User: A tryptophan stands out in the largely helical site on this target, flagellar protein FliT from Budviciaceae. The design facing it is a 93-residue minibinder.

Target sequence: MDEVRAIRELGVELKRVASLHQWVRLVEVDKRIAALLLELRQRDVVAPDTLHAVKQLQLLHKKTVEYCRHEHEVLDQKMKQHQNNREGMAAYASVGYHPGE

Starting binder: PPSREELRREARELIRAALRVEDGGEPASAEERRYLQLLILEIYLSRGRVRWERARDSPDGKDVLHVEPFAPRSRLAEIAREVLAEELAARRQ

Here is the predicted structure of the unmutated complex.
């Protein structure tokens, strides 16, 4: 009954955690969105209001991914600026990150 | 080279540190915060294999959101993707 509300609440949470740079929480929200879509795909009929809400969520998700790509590039550039700082890069190298490659 | 088990242990510590920082904890340094953020963003963006399909409104898939992944740059980052999934599942029980 309130599935439209649940979908809209996922969109609000997506925007909230992305704007707060809570990237781990963003991964969690993304998993919930994926689960929602899998469940809806199994239905023979999806109400028009539900489909509209899903489309709005998809558009918001696309914008959120674009924002995250931008934020990743910003952080990647900052790490390149510190490439000559071997202490920081040694710690980062243990996780296998290499700036700009 | 580090074993898979050593990498999983290291990834778990980094993921838990990232969760603590997001819960309001203090990172050891601004540089550590950046490393944690880069790791998580790389994991998030690599989830681009998650496909969005319109719920049966188009057979051609044009509305499917396909996020081009950043390929993980190391064995640790690839393992960290797995570890993050485990940690998130454990938090939900």
């Amino acid at each position: 009954m309130d599935e439209v509300r649940a979908i809209r609440e996922l969109g609000v949470e997506l925007k909230r955690v992305a704007s707060l740079h809570q990237w781990v929480r963003l991964v969690e929200v993304d998993k919930r969105i994926a689960a929602l879509l899998l469940e809806l795909r199994q239905r023979d009929v999806v109400a028009p209001d539900t489909l509209h809400a899903v489309k709005q969520l998809q558009l918001l998700h696309k914008k959120t991914v674009e924002y995250c790509r931008h934020e990743h590039e910003v952080l990647d550039q900052k790490m390149k600026q510190h490439q000559n700082n071997r202490e920081g890069m040694a710690a980062y190298a243990s996780v296998g990150y290499h700036p700009g490659e | 080279p580090p074993s898979r088990e050593e990498l999983r242990r290291e990834a778990r510590e980094l993921i838990r540190a990232a969760l603590r920082v997001e819960d309001g904890g203090e990172p050891a340094s601004a540089e550590e915060r950046r490393y944690l953020q880069l790791l998580i963003l790389e994991i998030y963006l690599s989830r681009g294999r998650v496909r969005w399909e319109r719920a049966r409104d188009s057979p051609d898939g044009k509305d499917v959101l396909h996020v081009e992944p950043f390929a993980p740059r190391s064995r640790l980052a690839e393992i960290a993707r797995e570890v993050l999934a485990e940690e998130l599942a454990a938090r939900r029980q």

How do they fit together?

Model: The binder's second helix lies across target W23, flanked by contacts from its other helices, a strand and a loop. All structures and outcomes here are model predictions, untested by experiment. Each candidate carries swaps in the binder and is compared with the baseline, the best design so far.

User: Will L to F at position 41, with W to S at position 52, let the binder engage the target more strongly?

Model: No, far less strongly by prediction. Helix residue L41 nestles against target W23, C68 and H72, while loop residue W52 meets target L37 and Q58. The candidate has no reliable placement, so crowding at 41 and lost bulk at 52 are only possible causes.

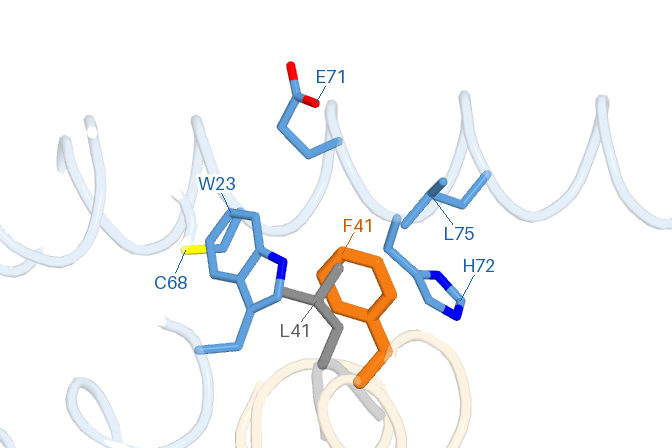
L to F at position 41 near target W23, C68 and H72, with the old side chain gray, the new orange and target residues blue. Dashes in these pictures mark polar contacts in a single prediction; the text goes by what most predictions agree on, which may be fewer bonds.

User: E to Y at position 22 and L to K at position 45: good idea or bad?

Model: Bad; predicted binding drops sharply, with no dependable pose. Binder E22, in the first helix, hydrogen-bonds to the backbone of target W23, V24 and R25 and pairs with R25's charge. Binder L45 covers target C68, R69 and H72. Tyrosine lacks the acid, and lysine may clash electrostatically with R69.

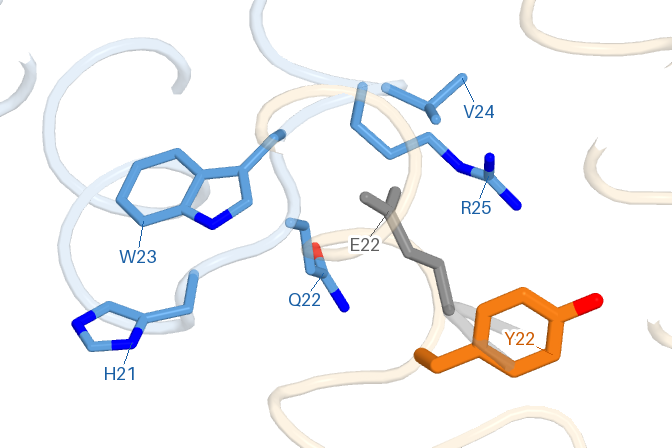
E to Y at position 22, overlaid on the earlier pose, beside target W23, V24 and R25.

User: With R to Q at position 56 and V to Q at position 67, does the candidate bind less well?

Model: No, it is predicted to bind better and becomes the baseline. Neither position, in a loop and a strand respectively, holds a lasting contact before or after. Binder V50 gains target L38 and binder W52 gains target L40, suggesting an indirect effect.

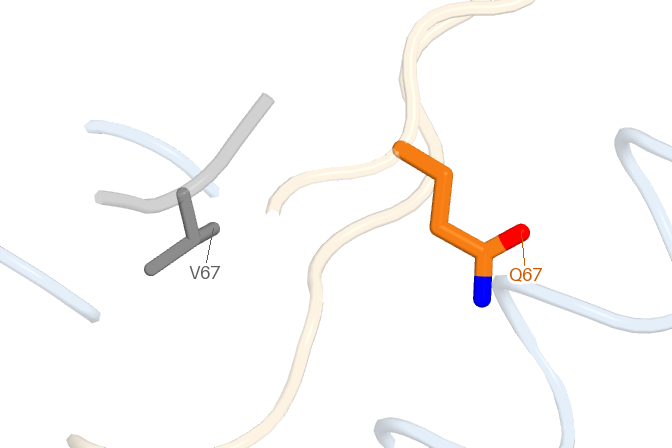
V to Q at position 67, the old binder overlaid on the new pose, with no target residue nearby.

User: In what direction, if any, do L to V at position 19 and E to N at position 22 move binding?

Model: Predicted binding stays about level, so the baseline stands. Both new side chains still touch target V24, but N22 gives up the backbone hydrogen bonds and the salt bridge to target R25. That network appears dispensable here.

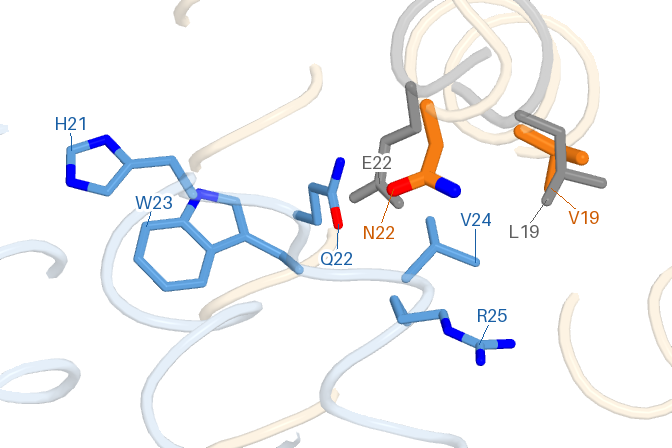
E to N at position 22 and L to V at position 19, near target W23, V24 and R25.

User: Do E to Q at position 22 and Y to Q at position 44 cost us anything?

Model: Yes, much of the predicted binding, and the pose becomes uncertain. Binder Y44, in the second helix, lies against target L26, V27, V65 and C68 and hydrogen-bonds to D30. Since position 22 tolerates another amide, asparagine, losing this ring is the likelier cause.

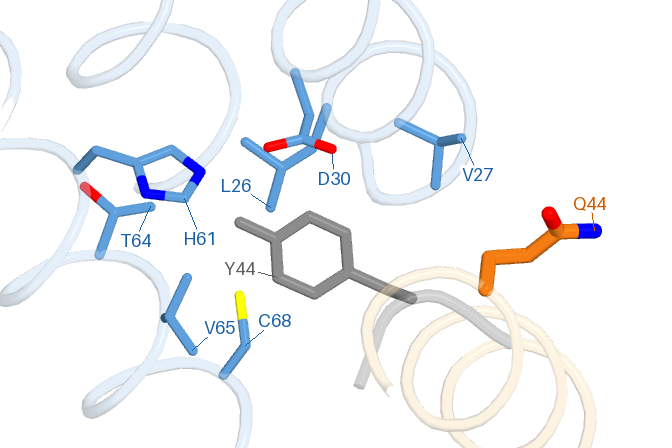
Y to Q at position 44 among target L26, V27, D30 and V65.

User: Is binding preserved with L to S at position 65 and R to A at position 92?

Model: Preserved and improved in the prediction, making this the baseline. Serine drops the strand's contacts from L65 to target L38 and R41, while position 92 stays clear of the target either way. Binder Y44 gains a hydrogen bond to target H61, but other contacts disappear, leaving the cause unclear.

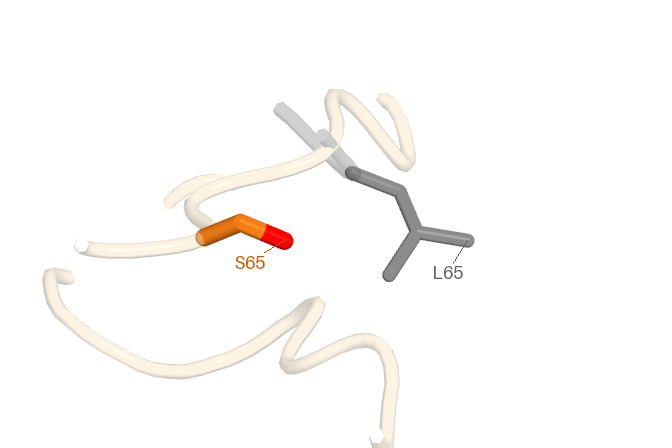
L to S at position 65, the old binder overlaid on the new pose, with no target residue nearby.

User: Will L to Q at position 45 and R to L at position 49 strengthen engagement?

Model: No, it is expected to weaken greatly. Q45 still reaches target R69 and H72 and hydrogen-bonds to C68's backbone. Strand position 49 leaves target V65 and the like-charged R69 for H61. A hydrogen bond may be poor compensation for leucine's nonpolar cover at 45.

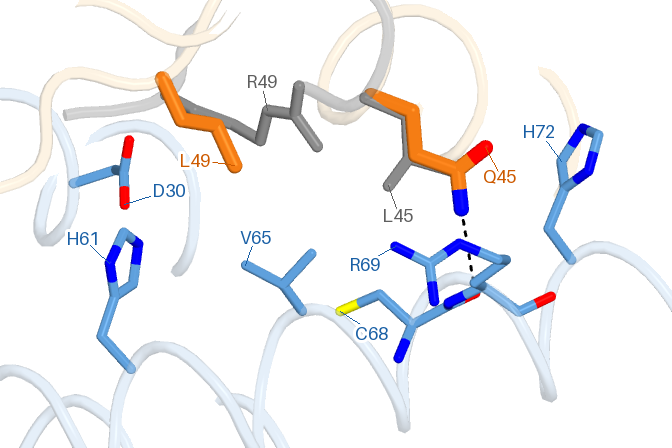
L to Q at position 45 and R to L at position 49, near target H61, C68, R69 and H72.

User: R to N at position 49 and A to S at position 55: good idea or bad?

Model: Neither; computed binding holds steady, and the baseline stays. Asparagine loses the contact with target V65 but also the repulsion from R69, which may balance out. Loop position 55 remains off the interface.

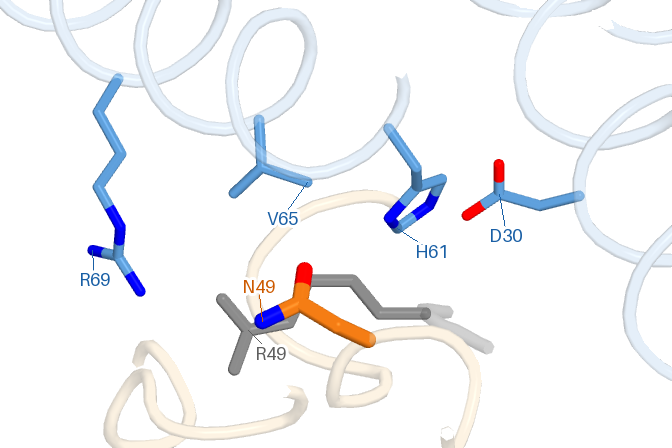
R to N at position 49 near target V65 and R69.

User: Does R to K at position 49, with V to I at position 50, bind less well?

Model: Yes, far less well by prediction. K49 loses contact, as the tolerated asparagine does, which points toward position 50. Binder V50 fits against target I33, A34 and H61 and makes a backbone hydrogen bond to D30. Isoleucine keeps only H61 and adds L37, perhaps being too large to sit as closely.

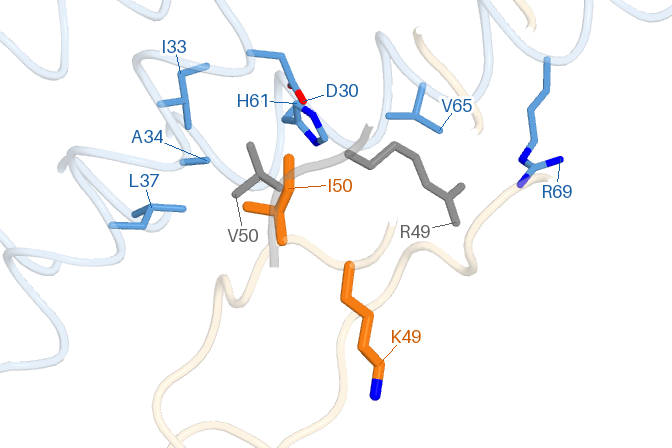
V to I at position 50 and R to K at position 49, near target D30, A34, L37 and H61.

User: Which way do E to S at position 42 and F to T at position 70 move binding?

Model: Essentially nowhere in the model, so neither is kept. Serine retains the second helix's hydrogen bond to target H72, while threonine gives up loop contacts with target R69 and H72. The pose shifts, and gains elsewhere may compensate.

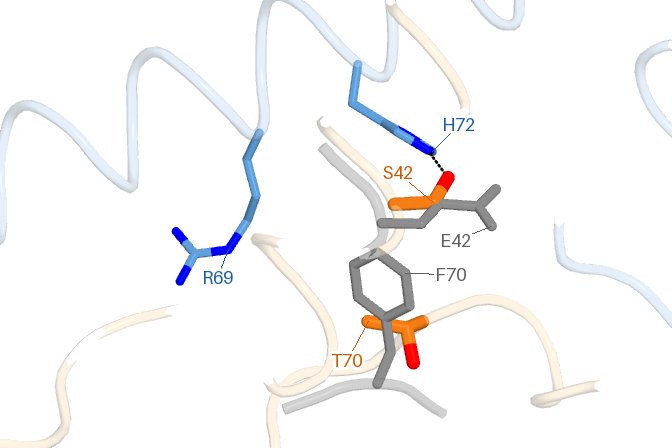
E to S at position 42 and F to T at position 70, beside target R69 and H72.

User: Is there a cost to R to Y at position 73 with L to N at position 88?

Model: Yes, a large predicted loss, with a shifted pose. Loop position 73 trades a salt bridge with target D76 for contact with H72. In the third helix, L88 rests against target V27, E28 and K31, whereas asparagine only hydrogen-bonds to E28. Losing that nonpolar contact plausibly contributes.

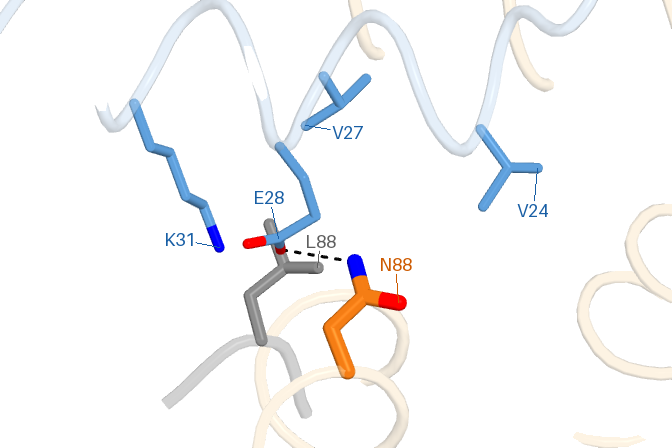
L to N at position 88 near target V27, E28 and K31.

User: Does binding survive Y to F at position 44 and L to F at position 45?

Model: It survives and is predicted to improve, giving a new baseline. F44 sheds the hydrogen bonds to target D30 and H61 but stays against L26, V27 and V65. F45 meets target C68, R69 and H72, as leucine does, and binder R49 gains a salt bridge to target D30. Nonpolar rings seem to suit this surface, though neither swap can claim the gain alone.

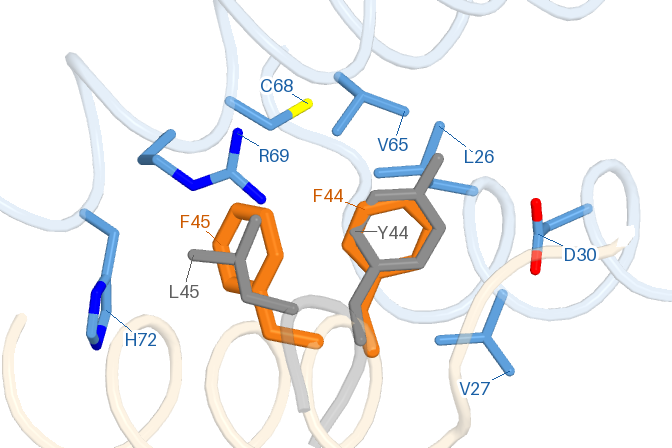
Y to F at position 44 and L to F at position 45, against target V27, V65, C68 and H72.

User: Will K to R at position 62 and A to L at position 71 make the binder hold more strongly?

Model: No, much less strongly in the model. Neither loop position settles against the target, before or after. The pose moves, separating binder R49 from target D30 and binder V50 from target L37 and L38. Direct contacts don't explain why.

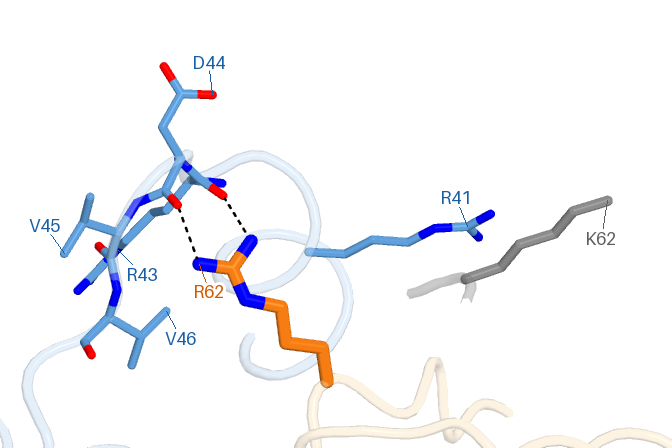
K to R at position 62, the old binder overlaid on the new pose, near target R41, R43 and D44.

User: F to S at position 70, again with A to L at position 71: good idea or bad?

Model: Bad; predicted binding drops. Both positions start out of contact in this baseline. S70 grazes target R69 and L71 reaches target H72, but binder R47 leaves target V27 and K31. Both candidates containing L71 decline, so it may disturb the loop, though it never appears alone.

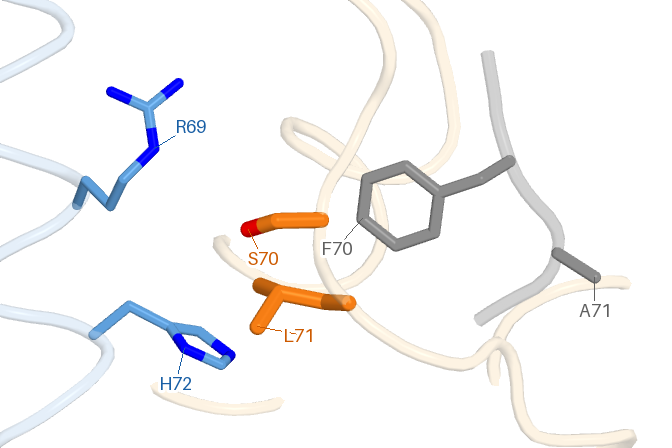
A to L at position 71 and F to S at position 70, the old binder overlaid on the new pose, near target R69 and H72.

User: Does R to L at position 34, with P to G at position 59, bind less well?

Model: Yes, less well, as modelled. Second-helix position 34 moves from target L75 and K78 to K78, M79 and H82, and binder E31 loses its hydrogen bond to H82. Position 59 contacts nothing either way, though glycine could loosen its loop.

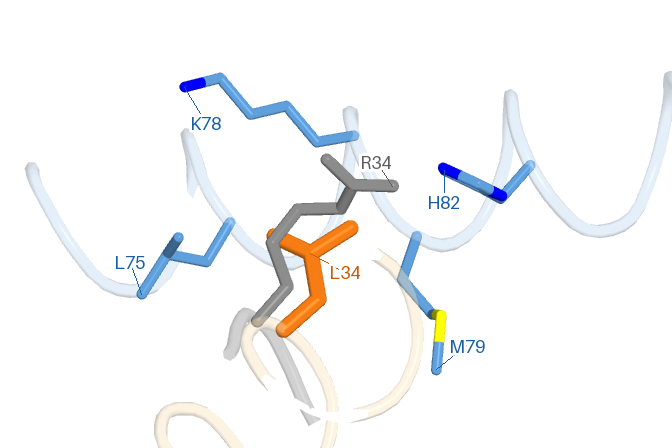
R to L at position 34 near target L75, K78, M79 and H82.

User: Where do E to K at position 22 and L to R at position 84 take binding?

Model: Steeply downward in the prediction, with no trustworthy pose. Lysine reverses the charge that pairs with target R25, and arginine replaces a third-helix leucine touching the nonpolar target V27. Either mismatch could be responsible.

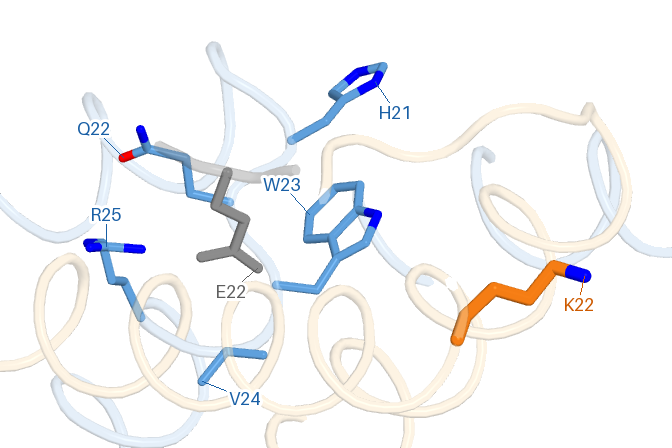
E to K at position 22, overlaid on the earlier pose, beside target W23, V24 and R25.

User: Do E to D at position 22 and W to D at position 52 cost anything?

Model: Yes, predicted binding falls heavily. The shorter D22 keeps backbone hydrogen bonds to target V24 and R25 but loses the salt bridge. Binder W52 spreads over target L37, L40, R41, L51 and V54, with a backbone hydrogen bond to Q58, and aspartate retains none of this. Given asparagine's tolerance at 22, the missing tryptophan probably matters more.

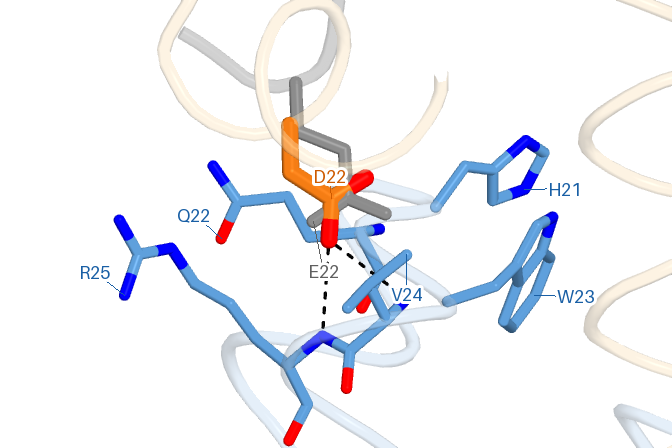
E to D at position 22 beside target Q22, V24 and R25.

User: Which design comes out best, and what does this target want?

Model: The best carries Q56, Q67, S65, A92, F44 and F45, and is predicted to bind far better than the start.

Final binder: PPSREELRREARELIRAALRVEDGGEPASAEERRYLQLLILEIFFSRGRVRWERAQDSPDGKDVSHQEPFAPRSRLAEIAREVLAEELAARAQ

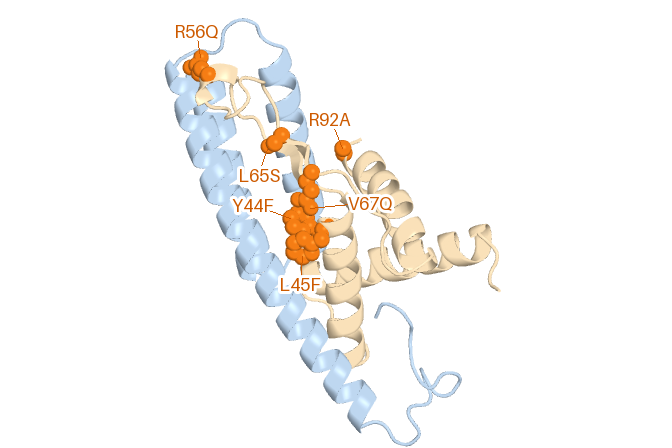
The final complex, target pale blue and binder pale orange, with changed side chains as orange spheres.

Because the swaps come in pairs, single-position preferences are inferences. The predictions favor a nonpolar face on the binder's second helix: I40 and L41 against target W23, an aromatic ring at 44 by target L26, V27 and V65, and phenylalanine or leucine at 45 by target C68, R69 and H72. They also favor compact valine at 50, tryptophan at 52 over the target's L37 patch, and leucines at 84 and 88 beside target V27.

Glutamate at binder position 22 complements target R25, although asparagine is tolerated, and positions 42 and 49 accept small polar residues. The predictions argue against polar or charged replacements at 44, 45, 52, 84 and 88, extra bulk at 41, 50 or 71, and positive charge facing target R25.